Q: What surface does this antibody Fv cover on its target, a Kazal-like domain-containing protein from Linum?

The target sequence is: MALGISLWVLHSKVEAGDICKGISKPDPESCPIYCLITDPVCGADGYTYWCGCVEAMCAETQVVRSGQC

The starting Fv is: VH: QVQLVQSGAEVKKPGSSVKVSCKASGGSLSYYSVSWVRQAPGQGLEWMGGIILGTGRTNYAQKFQGRVTITADESTSTAYMELSSLRSEDTAVYYCARMVSDDDDSDDDPKRSELIWGQGTTVTVSS VL: QSALTQPASVSASPGQSITISCTGTSSGDLGDAMISWYQQHPGKAPKLLIFDTNRRPSGVSHRFSGSKSGNTASLTISGLQAEDEADYYCSSMSPDQPPVFGTGTKVTVL

Predicted complex (target, then binder):
């Protein structure tokens, strides 16, 4: 368990970093973002962003995992 | 200025497939997602599915699961929707809609993030 | 998946206000869902009017306003003008429910 916990923490951080891989930060004047697709992510601010990483970037928060908070 | 141009109208036989393209042109924008919406004659709008650019993640409406495939080629700014096993009730206008933002520096351009629509592609399925 | 229910048509004279309803099914489609409204003129692609229940994109007239209460969302068009004659669609989505459109409402300006 202790070693497994360490591996789990490292694995989770890598997967969290991959969530927004390949998505460019929008121009702040392009915010707020509307979308016609759901790709929810949970921000470090505790809010769920339905339009995904780009919406979280508009809110200037880090994405901590995919899915709802 | 920025436009989404879709491929031309198609007439198809039942049981065949159609692949519609949607190319962004005119300007430099960041594209975050592409959705496909269809509209049968005299009917309402129907969401088919979409793709998150960058990650490649797709979502499809349950009605089309197994028949629709949405892809994107970011190097050519083109998205594709392929619908297989066509039936007469698939006769419709097919629209792409792309979520975009201006990725230039923050000058005073009044343009902002928006949902831009293609002109539509008529697909007719008849024997 | 079920379409959201809208009245088939609404008509009024120029200058009047109208409200278009968008009602979820008994499954409670509208709960915390994100609600959007689209305008579509004949032969044209839809245009986004309202997102996130009551927010207007830049360039959309303040004559358009949206609200939601319970299982019903509403679009209000105040000061009706000839160019408002079009079809109007609501849509909803949530984290575990993909977008679904309403049945559509034809607005006629008398």
């Amino acid at each position: 368990m202790a070693l497994g916990i360490s591996l789990w923490v490292l694995h989770s951080k890598v997967e969290a970093g991959d969530i927004c891989k390949g998505i460019s930060k929008p121009d702040p004047e392009s915010c707020p973002i509307y979308c016609l697709i759901t790709d929810p992510v949970c921000g470090a601010d505790g809010y769920t962003y339905w339009c995904g990483c780009v919406e979280a970037m508009c809110a200037e928060t880090q994405v901590v995992r995919s899915g709802q908070c | 200025q920025v436009q989404l141009v879709q491929s031309g109208a198609e007439v198809k036989k039942p049981g065949s497939s159609v692949k519609v393209s949607c190319k962004a042109s005119g300007g430099s924008l960041s594209y975050y997602s592409v959705s496909w919406v269809r509209q049968a004659p005299g009917q309402g709008l129907e969401w088919m599915g979409g793709i998150i650019l960058g990650t490649g993640r797709t979502n499809y409406a349950q009605k089309f699961q197994g028949r629709v495939t949405i892809t994107a080629d970011e190097s050519t700014s083109t998205a594709y929707m392929e619908l297989s096993s066509l039936r007469s009730e698939d006769t419709a206008v097919y629209y792409c809609a792309r979520m975009v933002s201006d990725d230039d520096d923050s000058d005073d351009d009044p343009k902002r993030s928006e949902l831009i629509w293609g002109q539509g592609t008529t697909v007719t399925v008849s024997s | 998946q079920s379409a959201l229910t809208q009245p088939a048509s609404v008509s009024a004279s120029p200058g009047q206000s109208i409200t278009i309803s968008c009602t979820g099914t008994s499954s409670g489609d509208l709960g915390d869902a994100m609600i959007s409204w689209y305008q579509q003129h004949p032969g044209k692609a839809p245009k986004l009017l309202i997102f996130d229940t009551n927010r207007r994109p830049s360039g959309v007239s303040h004559r358009f306003s949206g609200s939601k209460s319970g299982n019903t969302a509403s679009l209000t068009i105040s000061g009706l003008q000839a160019e408002d004659e079009a079809d109007y669609y609501c849509s909803s989505m949530s984290p575990d429910q993909p977008p679904v459109f309403g049945t559509g409402t034809k607005v006629t300006v008398l």

A: It mainly covers a largely hydrophobic loop, target P32 to P40, along with nearby residues such as W50 and V54. Target Y34 lies mostly against the light chain, while L36 and I37 contact both chains. Numbering is sequential along each chain and follows no antibody scheme. All structures and changes in binding here come from computation, not experiment.

Q: What does light-chain S36T do?

A: This CDR-L1 serine lies against target Y34 and hydrogen-bonds to it. With threonine, predicted binding is reduced relative to the starting design, which remains the incumbent, the best so far. No reliable structure emerges, but the added methyl group may crowd the tyrosine.

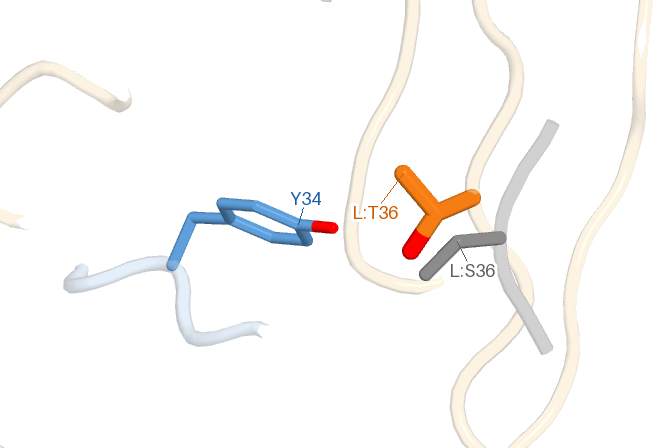
Light-chain S36T is shown beside target Y34, with the old side chain in gray, the new one in orange and the target in blue. Each close-up shows one of several predicted models, with close polar atoms joined by dashes; some don't hold up in repeat predictions, and the text doesn't count them.

Q: How about heavy-chain S33D/R57H?

A: S33, in CDR-H1, only grazes target I37, while R57, in CDR-H2, forms a salt bridge with target D39. The pair is predicted to destabilize the complex greatly, and the new contacts are uncertain. Histidine is shorter than arginine and mostly neutral, so it probably gives up the salt bridge, while aspartate puts a charge near a hydrophobic side chain. Either could be responsible.

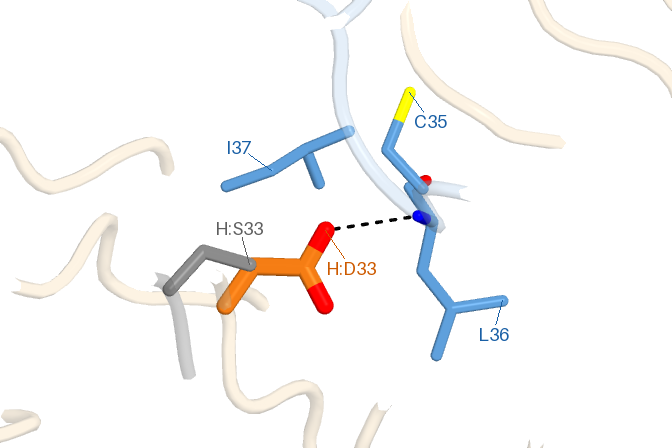
Heavy-chain S33D is shown with target C35, L36 and I37.

Q: And heavy-chain S33I/R57Q, at the same positions?

A: Again the edits replace a marginal contact with target I37 and the salt bridge to target D39. This design is a far poorer predicted binder, with no dependable placement on the target. Glutamine cannot supply the positive charge, and isoleucine may be too bulky, but their effects cannot be separated.

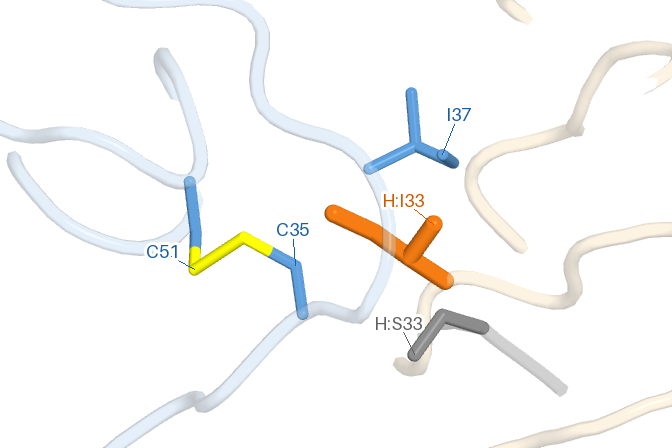
Heavy-chain S33I appears with target C35, I37 and C51.

Q: What happens with heavy-chain Y32H?

A: The CDR-H1 tyrosine rests against target P26 and V54. Predicted binding is reduced. Where the histidine settles is unclear, though its smaller, more polar ring plausibly covers these nonpolar residues less well.

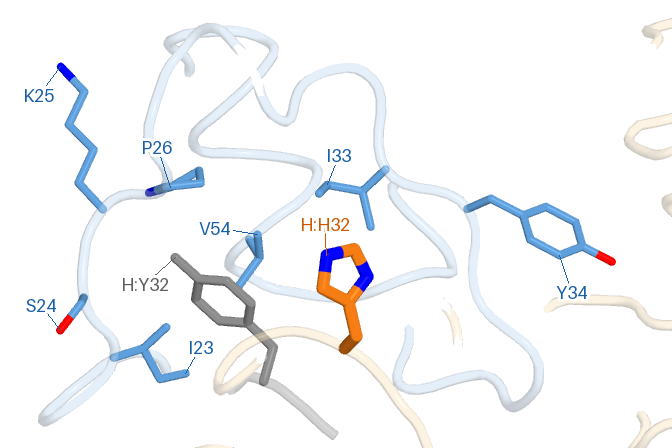
Heavy-chain Y32H is shown among target residues including P26, I33, Y34 and V54.

Q: What about heavy-chain L53H?

A: This CDR-H2 leucine makes only glancing contact with target I23. The edit is predicted to destabilize the complex. There is no trustworthy structure to inspect, and so faint an original contact does not explain the loss.

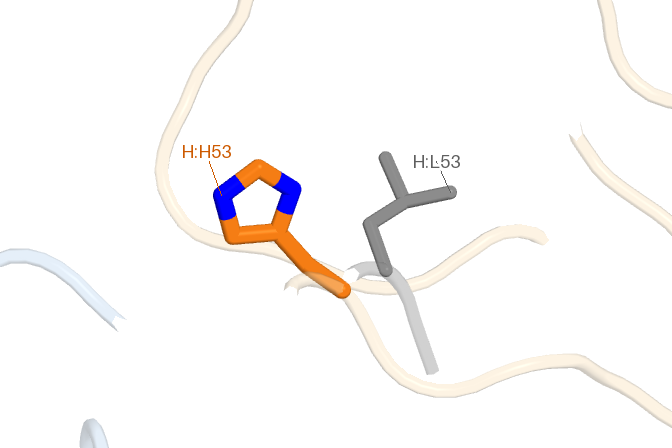
Heavy-chain L53H is shown with no target residue close enough to draw.

Q: How does heavy-chain G50I fare?

A: G50, in CDR-H2, just brushes target I37. Predicted binding is sharply reduced, and the complex cannot be modelled with confidence. Glycine has no side chain, so a branched isoleucine may take space needed by target I37 or by the neighboring antibody residues.

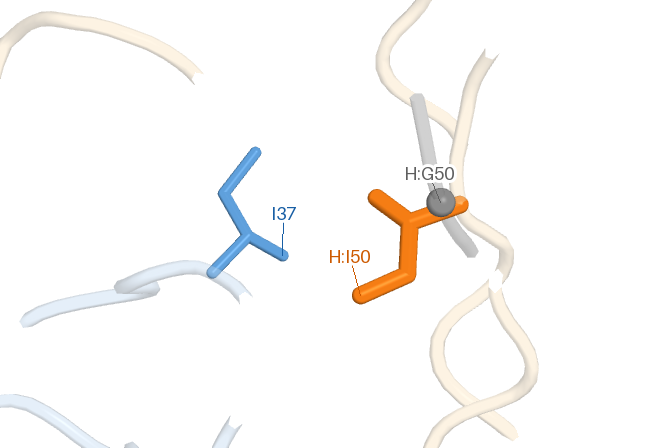
Heavy-chain G50I appears beside target I37.

Q: What does light-chain M93Y do?

A: The CDR-L3 methionine lies against target C35 and T38. Tyrosine makes this a much poorer predicted binder. Its contacts are unresolved, but a flexible methionine can probably follow the contour of the target loop in a way that a broad, rigid ring cannot.

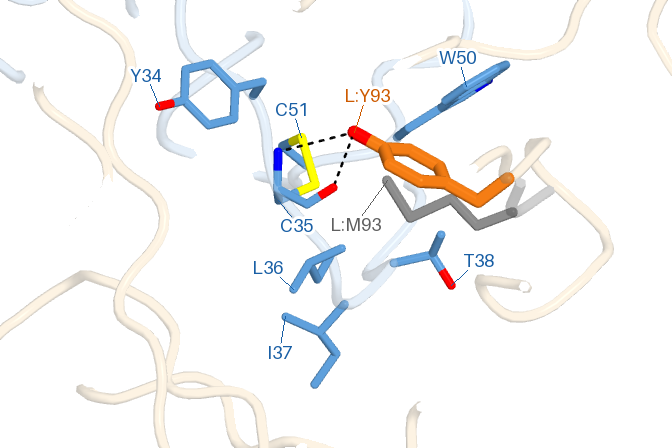
Light-chain M93Y is shown with target Y34 through T38, W50 and C51.

Q: And heavy-chain I52L together with light-chain S36G?

A: Heavy-chain I52, in CDR-H2, contacts target I37 and D39, and light-chain S36 hydrogen-bonds to target Y34. Predicted binding is reduced, so the starting design is still the incumbent. No reliable geometry is available. Glycine removes the serine hydroxyl, and leucine branches differently from isoleucine, so either edit might loosen the fit.

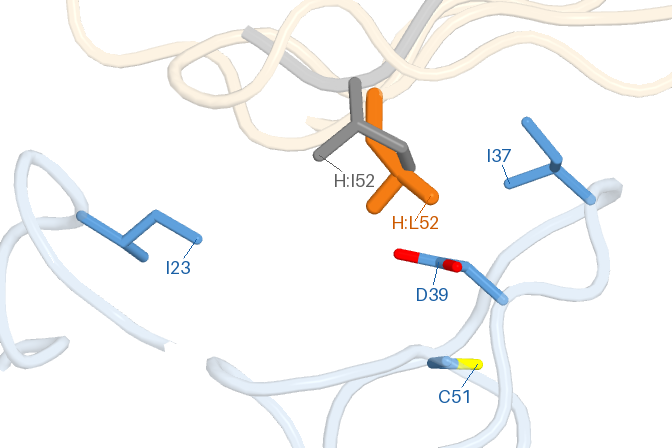
Heavy-chain I52L appears with target I23, I37, D39 and C51.

Q: What comes of heavy-chain R112K/E114D?

A: Both sit in CDR-H3, where R112 leans on target E29 and S30 and E114 has no consistent contact with the target. Predicted binding is improved, and this design becomes the incumbent. Heavy-chain K112 only grazes target S30, and D114 still has no steady partner there, so the contacts do not explain the gain. Both edits keep the charge while shortening the side chain, which might suit the loop's conformation, but neither can be credited alone.

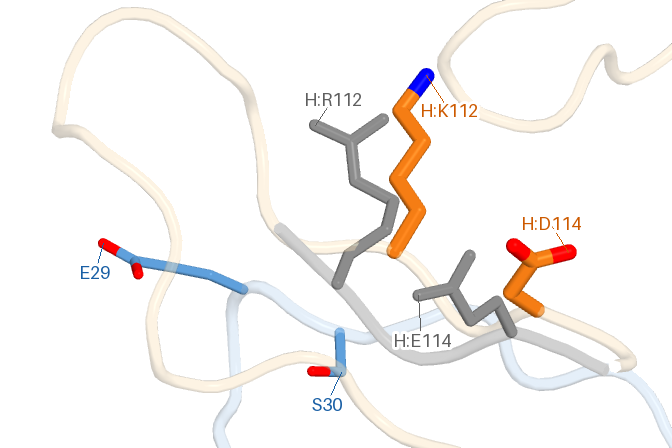
Heavy-chain R112K/E114D is shown with target E29 and S30.

Q: What if heavy-chain S113T is added between those two?

A: In the incumbent, this serine touches target I33. Predicted binding is essentially unchanged, so the serine stays. Threonine contacts target S30 and I33 and hydrogen-bonds to the S30 backbone. A new hydrogen bond need not bring a net gain, perhaps because it replaces one with water.

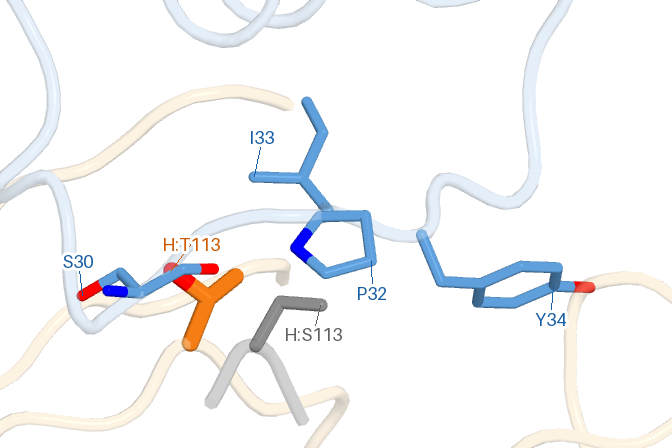
Heavy-chain S113T appears with target S30, P32, I33 and Y34.

Q: How about light-chain M34R?

A: This CDR-L1 methionine rests on target W50. The edit is predicted to stabilize the complex and joins heavy-chain R112K/E114D in the incumbent. Arginine keeps the tryptophan contact and adds a salt bridge to target E55. Elsewhere, light-chain S94 now meets target W50, and light-chain D96 hydrogen-bonds to target Q68. The likely advantage is that a long side chain preserves the packing while its charged tip reaches an acidic partner.

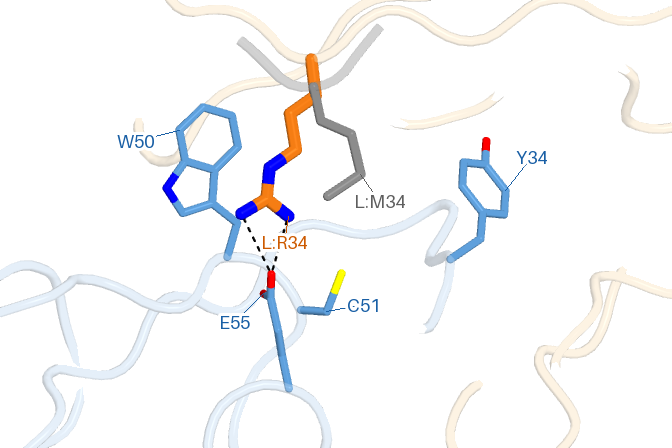
Light-chain M34R is shown with target Y34, W50, C51 and E55.

Q: What does heavy-chain S35R do?

A: The CDR-H1 serine sits against target L36 and hydrogen-bonds to its backbone. Predicted binding is greatly reduced, and the incumbent stands. No convincing arrangement emerges. Target L36 nestles between the two antibody chains, where there is probably neither room for arginine nor a partner for its charge.

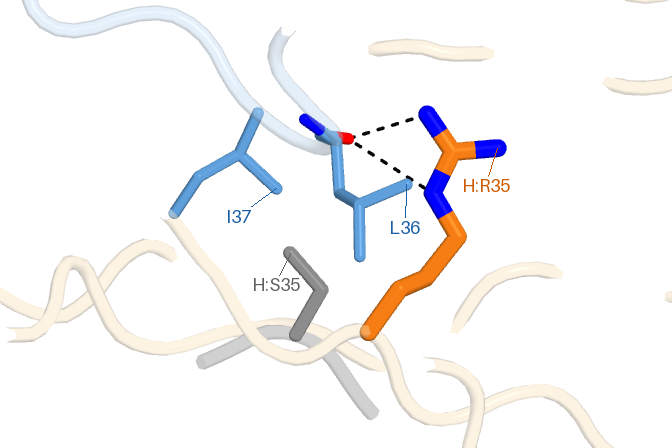
Heavy-chain S35R appears beside target L36 and I37.

Q: And heavy-chain S33A on its own?

A: The serine still makes only a faint contact with target I37. Alanine gives a better predicted binder, which becomes the incumbent. It touches I37 just as lightly, but its surroundings shift. Heavy-chain Y32 trades target P26 for I33 and gains a hydrogen bond to the target Y34 backbone. Heavy-chain R57 gains one to the target I19 backbone, while heavy-chain M99 loses contact with target I33 and Y34.

A small, nonpolar residue may let the target loop seat better. That would fit the earlier aspartate and isoleucine designs, although both also changed heavy-chain R57.

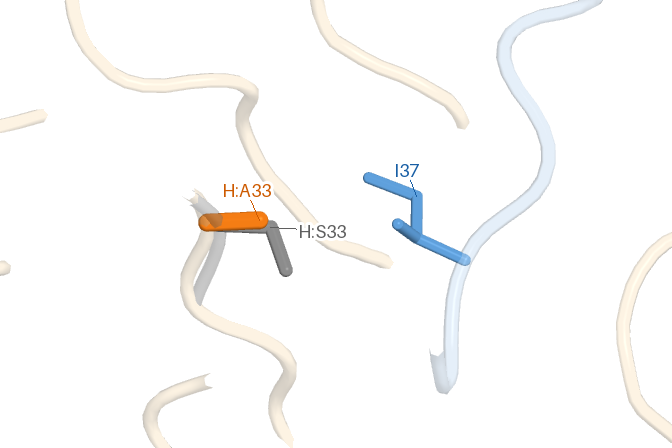
Heavy-chain S33A is shown beside target I37.

Q: What happens with heavy-chain T55E?

A: This CDR-H2 threonine lies against target I23. Glutamate is predicted to destabilize the complex and is not kept. It contacts target I19 instead, and CDR-H3 contacts shift too. Heavy-chain K111 loses its packing and hydrogen bond with target S30, which heavy-chain S113 now touches. Heavy-chain D114 swaps packing against target Y34 for a backbone hydrogen bond, and heavy-chain D105 approaches the likewise negative target D27. The lost I23 contact or that repulsion could account for the result.

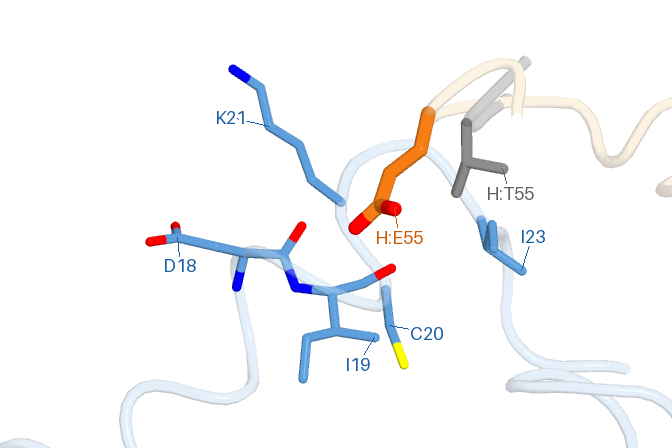
Heavy-chain T55E appears with target D18, I19, C20, K21 and I23.

Q: How does heavy-chain M99Q fare?

A: In the incumbent, this CDR-H3 methionine lies along target C35, L36 and I37. Predicted binding is strongly reduced, so methionine stays. Glutamine contacts target Y34 and C35 and hydrogen-bonds to the Y34 backbone, while heavy-chain Y32 loses its own bond to that backbone and its contact with target I33. Heavy-chain W117 gains contact with target L36, and heavy-chain D102 is no longer close to the like-charged target D27, but these changes apparently do not compensate. A polar amide is probably a poor substitute for methionine against target L36 and I37.

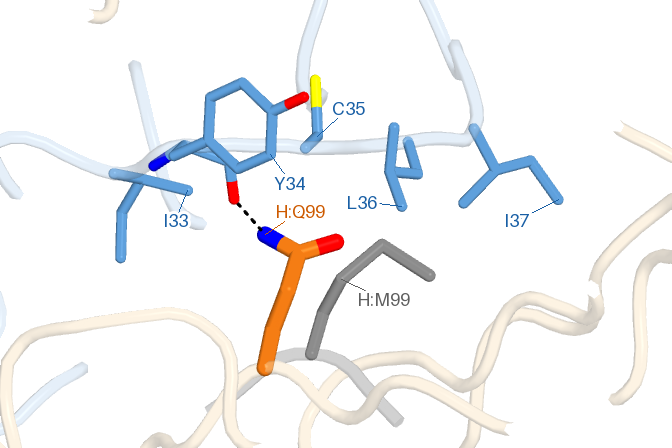
Heavy-chain M99Q is shown with target I33 through I37.

Q: Which design comes out best overall?

A: The one carrying heavy-chain S33A/R112K/E114D and light-chain M34R. It is a far better predicted binder than the starting design, and its interface is modelled with confidence.

Its sequence is: VH: QVQLVQSGAEVKKPGSSVKVSCKASGGSLSYYAVSWVRQAPGQGLEWMGGIILGTGRTNYAQKFQGRVTITADESTSTAYMELSSLRSEDTAVYYCARMVSDDDDSDDDPKKSDLIWGQGTTVTVSS VL: QSALTQPASVSASPGQSITISCTGTSSGDLGDARISWYQQHPGKAPKLLIFDTNRRPSGVSHRFSGSKSGNTASLTISGLQAEDEADYYCSSMSPDQPPVFGTGTKVTVL

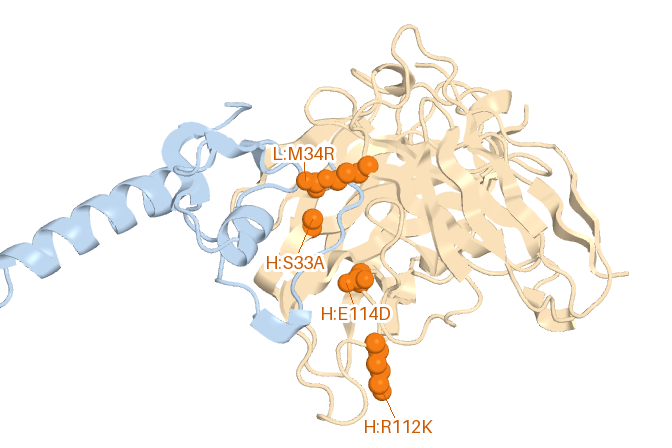
The whole final complex is shown with the target in pale blue, the binder in pale orange and the side chains that differ from the start as orange spheres.

Q: So what does this target want from a binder?

A: The predictions favor a close, mostly nonpolar fit around target Y34, L36 and I37. Heavy-chain W47, I52 and M99 and light-chain F51, M93, P99 and F101 line that loop, with methionine preferred over the alternatives tried at heavy-chain 99 and light-chain 93. Heavy-chain Y32 and S35 hydrogen-bond to the loop's backbone, while light-chain S36 and Y38 meet target Y34. Small residues are favored close by: alanine at heavy-chain 33, glycine at heavy-chain 50, and serine at heavy-chain 35 and light-chain 36.

Positive charge is favored where it reaches an acid, as light-chain R34 does with target E55 while still covering W50. Heavy-chain R57 probably plays a similar part with target D39, though no design isolates it. Heavy-chain K112 and D114 are favored as a pair, for unclear reasons. The predictions argue against adding bulk around the central loop, replacing hydrophobic contacts with polar side chains, and putting glutamate at heavy-chain 55.